# Substitutions at a nanobody interface with a YolD-like protein

The nanobody covered a surface of the Lacticaseibacillus YolD-like protein formed mainly by beta strands, where leucine side chains lay among polar residues and accessible backbone groups.

Target sequence: MDMQKSTLSRVEETIRSSYRQIFAIDEPAVEMPQNQVNLFAERALQQHMMVGVTFRNQEHSVVGRFTHQLNASTYLLHDQAKNLDQLVPLAQCTFIQRLD

Starting nanobody: QVQLQESGGGLVAAGGSLRLSCAASGNISSFYSTGWYRQAPGKERELVASIFRDGDIDYADSVKGRFTISRDNAKNTVYLAMASLKPEDTAVYYCAAVISEDDDDDYSAGSFRMYWGQGTQVTVSS

Predicted starting complex, target first:
């Protein structure tokens, strides 16, 4: 609810429907602990993983690759379909899943 | 469209100091962030230091206490003061800016683009 019409909401409509339906329908919504989110983001960046990222208070997720870290708690995710980056503040992430 | 130009690199002895400059063609006070990254031979480009529009600053652990990022909004320039340099700091240093591609003031939902300078070589001799 507190998520603004911000980076997350604008990207969601373009790529979210297939990932959301697979994820939301068949599995319970379990939040990853913050330390696991942080560690997984670091690994996903280093290994150039394709990931799906779910944000707090949002049913939508974003799909792409982490490209750069902006500080200890914020990454950029590149959405190849839009050829644009979006911010991923890790404190707002509740789940990160490798897709490739 | 933003252009970034680094300067101030060079050869320096271990324990020495350098100051890198990144001159921007745009108004740096409006950038979401500006940062310094480095790439050593055979390694991935890594974050060194970042300064955000709100003034928040972050450093990689490997440079904390030795490097200082700052900016001068009037000169549209971001600096990296590097002290106590080590051979492990040898790399090409890149300035990068993260800029909103939307007219919307809400950066948490918008789209961004990262712009890069050409890089400046820093070589620290032992």
């Amino acid at each position: 609810m507190d998520m603004q019409k911000s980076t997350l909401s604008r990207v969601e409509e373009t790529i979210r429907s297939s990932y959301r339906q697979i994820f939301a329908i068949d599995e319970p919504a379990v939040e990853m602990p913050q330390n696991q989110v942080n560690l997984f983001a670091e690994r996903a960046l280093q290994q150039h993983m394709m990931v799906g990222v779910t944000f707090r208070n949002q049913e939508h997720s974003v799909v792409g690759r982490f490209t750069h870290q902006l500080n200890a708690s914020t990454y950029l995710l590149h959405d190849q379909a839009k050829n644009l980056d979006q911010l991923v503040p890790l404190a707002q992430c509740t789940f990160i899943q490798r897709l490739d | 469209q933003v252009q970034l130009q680094e300067s101030g690199g060079g050869l320096v002895a271990a324990g020495g100091s350098l100051r890198l400059s990144c001159a921007a063609s745009g108004n740096i006070s409006s950038f979401y962030s500006t940062g310094w990254y480095r790439q050593a031979p055979g390694k991935e480009r890594e974050l060194v230091a970042s300064i955000f529009r709100d003034g928040d600053i972050d450093y990689a652990d490997s440079v904390k206490g030795r490097f200082t990022i700052s900016r001068d909004n009037a000169k549209n320039t971001v600096y990296l003061a590097m002290a106590s340099l080590k051979p492990e700091d040898t790399a090409v240093y890149y300035c990068a800016a993260v800029i909103s591609e939307d007219d919307d003031d809400d950066y948490s939902a918008g789209s961004f683009r990262m712009y890069w300078g050409q890089g400046t070589q820093v070589t620290v001799s032992s």

At the start, binder Tyr32, Phe52, Val98 and Phe112 together covered target Leu70, Leu76 and Leu87, while framework residues met target His68 and Gln69. Numbering is sequential along each chain and follows no antibody scheme. Each step was compared with its parent, the best design up to that point. All structures, gains, losses and neutral effects described here were computed, not measured.

## CDR3 and CDR1 along the target strands

Step 1, Gly110Asp/Phe112Leu, was predicted to be severely damaging. In the parent, Phe112 rested against target Asp85 and Leu87 and shared a backbone hydrogen bond with Asp85, while Gly110 grazed target Asp85 and Gln86. The variant could not be placed reliably. Charge repulsion or loss of the aromatic ring may have been responsible, but the substitutions were not separated.

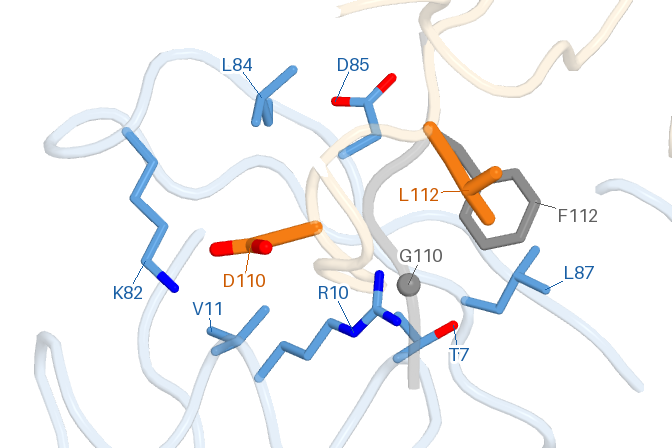
Gly110Asp/Phe112Leu overlaid on the parent's pose near target Leu84, Asp85 and Leu87, with old side chains in gray, new ones in orange and target residues in blue. Throughout, dashed lines are the polar contacts of just the one model drawn; the text goes by what most predictions agree on, which may be fewer bonds.

Step 2, Tyr32Phe/Asp102His, left computed binding about the same, and the parent was kept. In CDR1, Phe32 retained contact with target Leu87 but lost Leu70, and neither residue at binder position 102 steadily touched the target. The backbone of binder Gly110 gained a hydrogen bond to target Gln86.

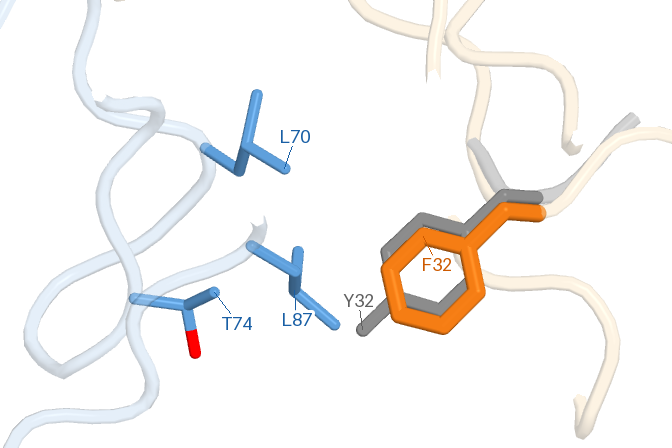
Tyr32Phe beside target Leu70, Thr74 and Leu87.

Step 3, Ala109Tyr, was expected to help and was carried forward. The CDR3 alanine had made no steady contact. Tyrosine lay against target Phe55, Gln58 and Gln86 and formed a backbone hydrogen bond with Leu87 as the nanobody shifted position. The large ring probably buried surface that a methyl group could not reach.

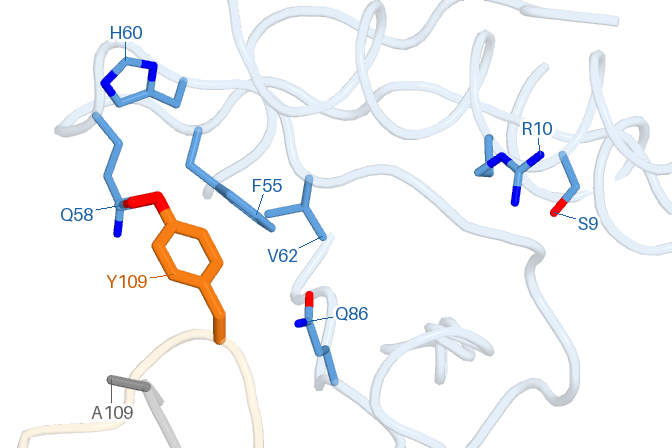
Ala109Tyr with target Phe55, Gln58, Val62 and Gln86.

In step 4, Ser111Thr, computed binding went down. The serine's backbone hydrogen bond with target Asp85 gave way to contact with target Leu84. Binder Val98 lost target Leu76, binder Glu101 lost target Leu84, and binder Tyr109 lost its hydrogen bond with target Leu87. In this parent, the branched side chain may have disturbed the loop's alignment with the strand.

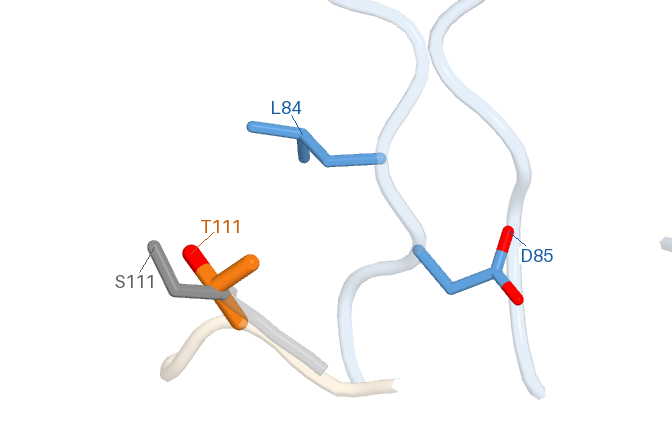
Ser111Thr next to target Leu84 and Asp85.

Step 5, Ser33Asn/Tyr109Lys, was expected to hurt greatly. Asn33 made fuller contact with target Leu70 than serine had, but Lys109 only brushed target Gln58, giving up the tyrosine's packing and backbone hydrogen bond. Binder Leu47 also lost target Gln69. A flexible, charged chain was plausibly a poor replacement for the ring, although Asn33 may have contributed.

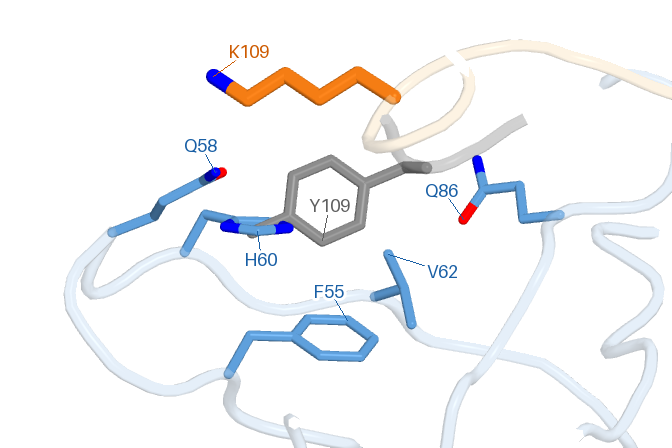
Tyr109Lys with target Phe55, Gln58 and Gln86.

## CDR2 and the base of CDR3

Step 6, Asp58Pro, was predicted to be damaging. Proline still touched target Asn71 but could not reproduce the aspartate's hydrogen bond to the backbone of target Ala72. Binder Tyr32 and Ser50 lost their interactions with target Leu70, as did binder Leu47 with target Gln69. A new contact between binder Tyr109 and target Gln92 apparently did not compensate.

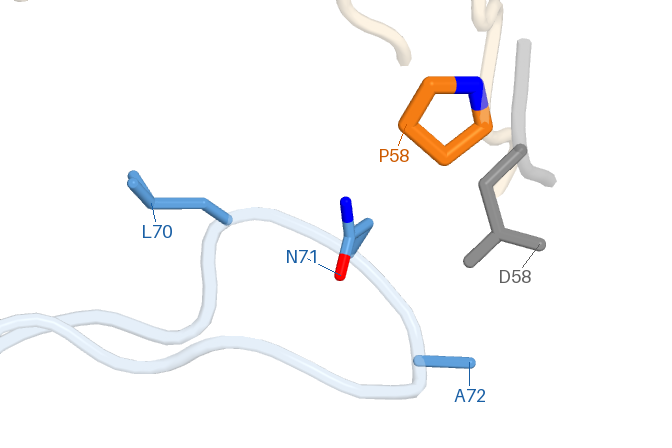
Asp58Pro beside target Leu70, Asn71 and Ala72.

With Met114His in step 7, computed binding fell sharply. Methionine had lain against target His68 and Leu76, and the variant had no dependable bound arrangement. The rigid imidazole ring may have fitted this space poorly, though no contacts were available to confirm that.

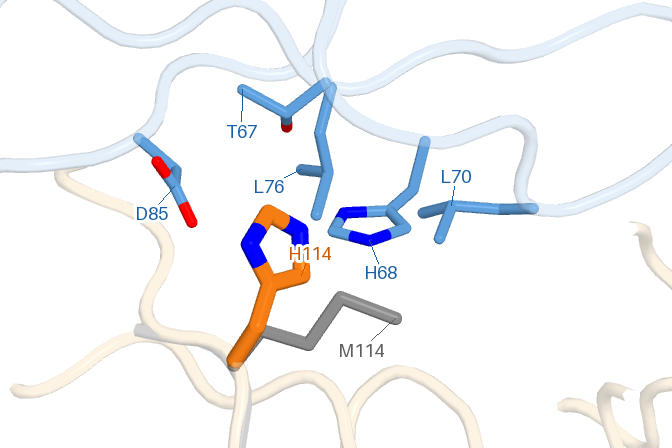
Met114His overlaid on the parent's pose near target His68, Leu76 and Asp85.

## The middle of CDR3 and the CDR2 rim

Step 8, Ser108Pro, was predicted to be advantageous and became the new parent. Serine had only skimmed target Gln58, whereas proline sat against target Phe55. Binder Asp104 and Asp106 gained salt bridges with target Lys82, and binder Tyr107 gained a hydrogen bond to target Asp79. Binder Tyr109 lost its backbone bond with target Leu87, and binder Phe112 its packing against target Asp85. Proline restricts the backbone, so it may have shaped the loop as well as adding nonpolar contact.

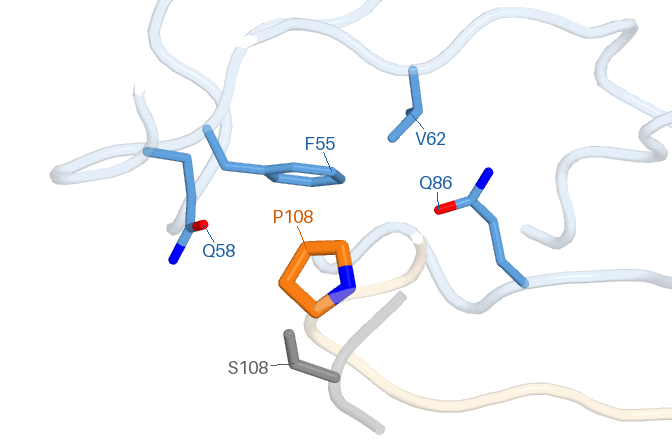
Ser108Pro with target Phe55, Gln58, Val62 and Gln86.

Step 9, Asp56Glu, was predicted to be tolerated without benefit and was not kept. The CDR2 aspartate had no steady contact, and the longer glutamate only just reached target Asn71, consistent with a peripheral position.

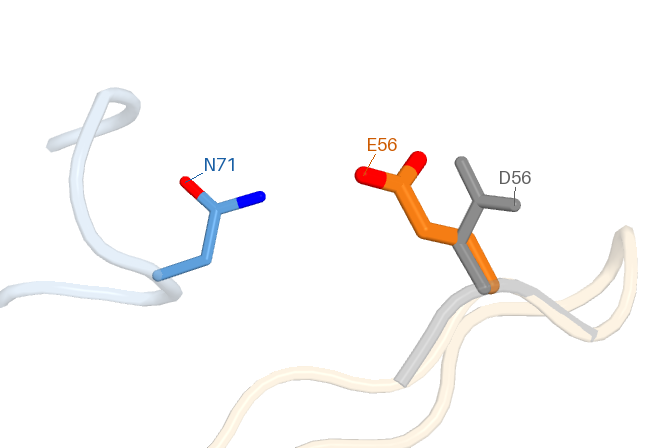
Asp56Glu near target Asn71.

## CDR3 beside target Leu84 and Asp85

Step 10, Ser111Arg, made little difference to computed binding, so the parent stayed. Serine had lightly touched target Leu84 and Asp85. Arginine packed against and hydrogen-bonded to target Gln86, but approached the like charge of target Lys82. Binder Asp105 replaced Asp104 and Asp106 as that lysine's partner, and binder Tyr107 traded its bond to target Asp79 for contact with target Phe55 and Val62. The gains and losses appeared to cancel.

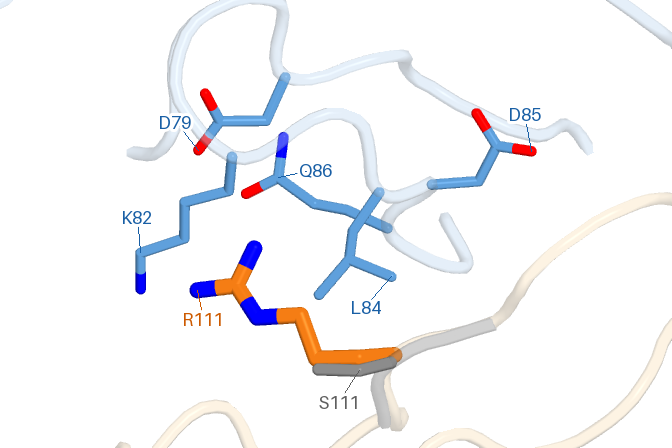
Ser111Arg with target Asp79, Lys82 and Gln86.

Step 11, Ser111Thr in the Pro108 parent, was expected to hurt. Like serine, threonine made only marginal contact with target Leu84 and Asp85. Binder Gly110 gained a backbone hydrogen bond with target Leu87, while binder Tyr107 lost target Leu84. These changes did not clearly explain the decline.

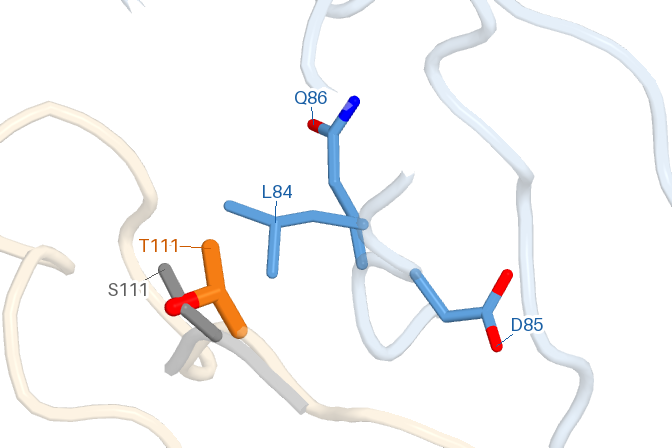
Ser111Thr near target Leu84, Asp85 and Gln86, with the parent overlaid on the variant's pose.

In step 12, Ser111Thr/Met114Asp, computed binding went up, and both substitutions were carried forward. Thr111 now rested against target Leu84. Asp114 kept the methionine's contacts with target His68 and Leu76 and added a hydrogen bond from its backbone to target Asp85, despite their like charges. In the framework, Tyr37 gained contact with target His68 and Arg45 bonded to the backbone of target Thr67, while binder Leu47 lost target Gln69 and Leu70. Threonine alone had been unfavorable in the same parent, so Asp114 made the difference, perhaps by letting the loop settle differently. It was never examined without Thr111.

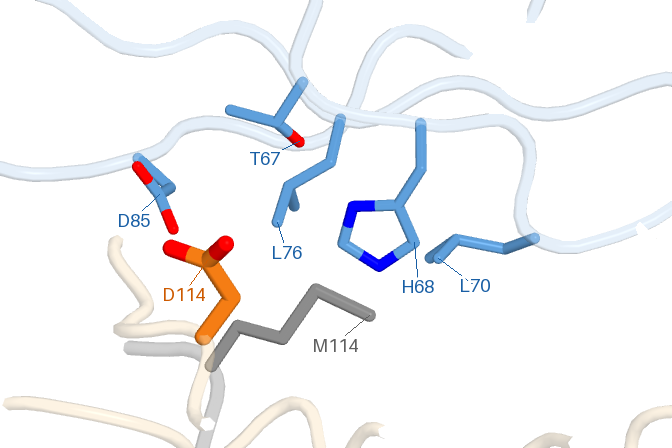
Met114Asp among target Thr67, His68, Leu76 and Asp85.

## Aromatic side chains around the target's leucines

Step 13, Phe52Trp/Phe112Asp, was predicted to be highly damaging. Phe52 had covered target Leu70 and Asn71, and Phe112 had covered target Leu76 and Leu87. No reliable complex was obtained for the variant. Burying a carboxylate among leucines near target Asp85 would probably be costly, but the bulkier tryptophan could also have interfered.

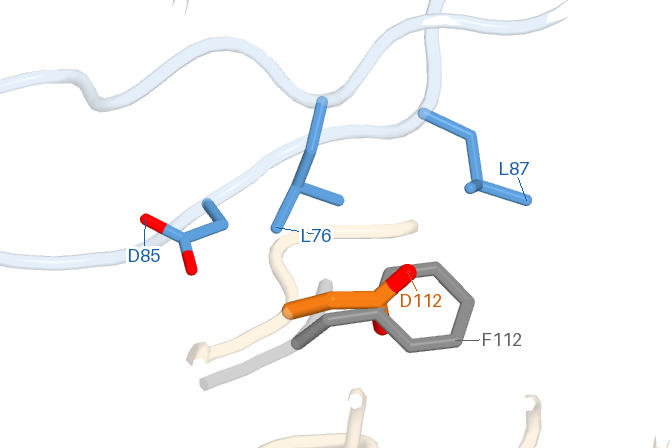
Phe112Asp overlaid on the parent's pose beside target Leu76, Asp85 and Leu87.

Step 14, Tyr109Leu, sent computed binding steeply down. Tyrosine had nestled among target Phe55, Leu87, Pro89 and Gln92. With leucine the nanobody shifted, the new side chain met target Tyr19 instead, and binder Glu101 lost target Leu84. Hydrophobicity alone therefore seemed insufficient here.

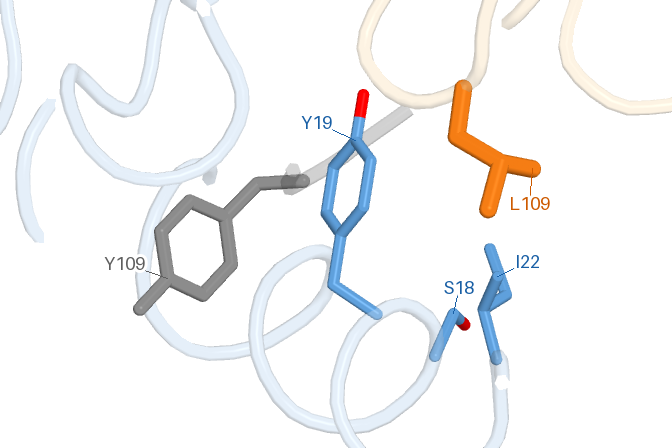
Tyr109Leu near target Ser18, Tyr19 and Ile22, with the parent overlaid on the variant's pose.

Step 15, Tyr109Val, was expected to hurt severely, and the variant could not be positioned with confidence. Short, branched valine probably could not span the surface that the tyrosine ring had covered between target Phe55 and Pro89.

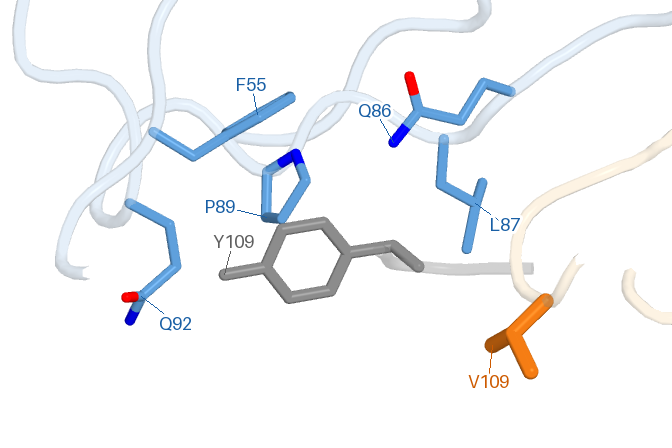
Tyr109Val overlaid on the parent's pose with target Phe55, Leu87, Pro89 and Gln92.

Step 16, Phe112Tyr, was predicted to be tolerated, with no clear gain, and was not adopted. Tyrosine preserved the backbone hydrogen bond with target Asp85 and the contact with target Leu87, while leaning on Asp85 in place of target Leu76. The retained ring likely allowed it to fill much the same role.

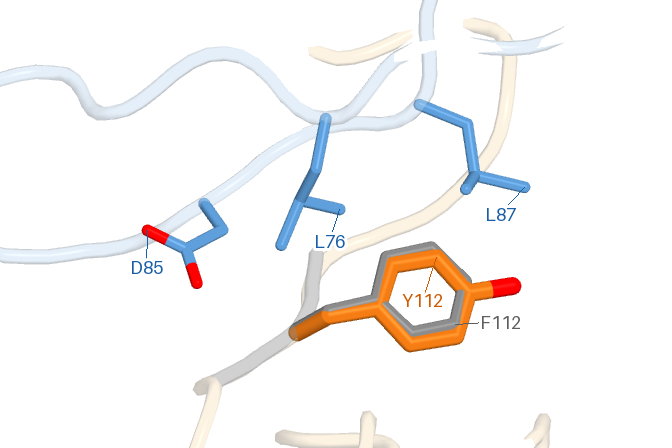
Phe112Tyr beside target Leu76, Asp85 and Leu87.

## The interface as a whole

The best design was that of step 12, carrying Ser108Pro/Ala109Tyr/Ser111Thr/Met114Asp, all in CDR3. Its predicted binding was far better than that of the start, and its interface was modelled with confidence.

Final nanobody: QVQLQESGGGLVAAGGSLRLSCAASGNISSFYSTGWYRQAPGKERELVASIFRDGDIDYADSVKGRFTISRDNAKNTVYLAMASLKPEDTAVYYCAAVISEDDDDDYPYGTFRDYWGQGTQVTVSS

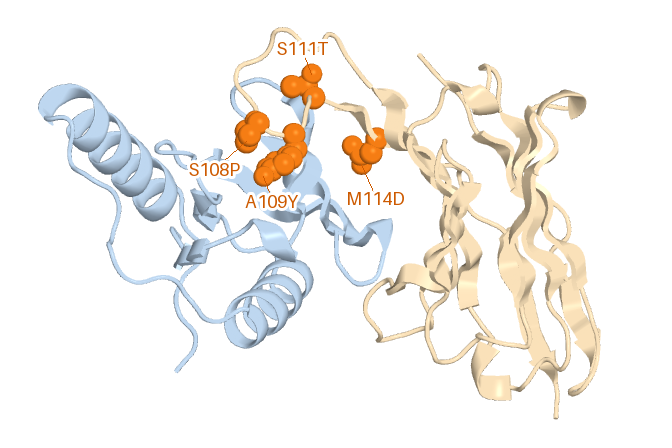
The whole final complex, with the target in pale blue, the binder in pale orange and side chains that differ from the start as orange spheres.

The predictions favored a binder that covered the target's leucines and extended CDR3 onto target Phe55. The clearest preference was for tyrosine at binder position 109, with proline beside it at 108. Position 112 accepted phenylalanine or tyrosine against target Leu87, with its backbone bonded to target Asp85. Binder Thr111 was favored only together with Asp114, so a substitution rejected alone could still belong in a better pair. In CDR2, Asp58, bonded to the backbone of target Ala72, was preferred over proline. Binder Tyr32, Phe52 and Val98 supplied nonpolar cover for target Leu70, though their individual contributions were not isolated.

The predictions argued against leucine or valine at binder position 109 and histidine at 114. Lysine at 109, aspartate at 110, and leucine or aspartate at 112 also looked risky, although each appeared only in a double substitution. Changes at the peripheral binder positions 56 and 102 brought no evident computed gain.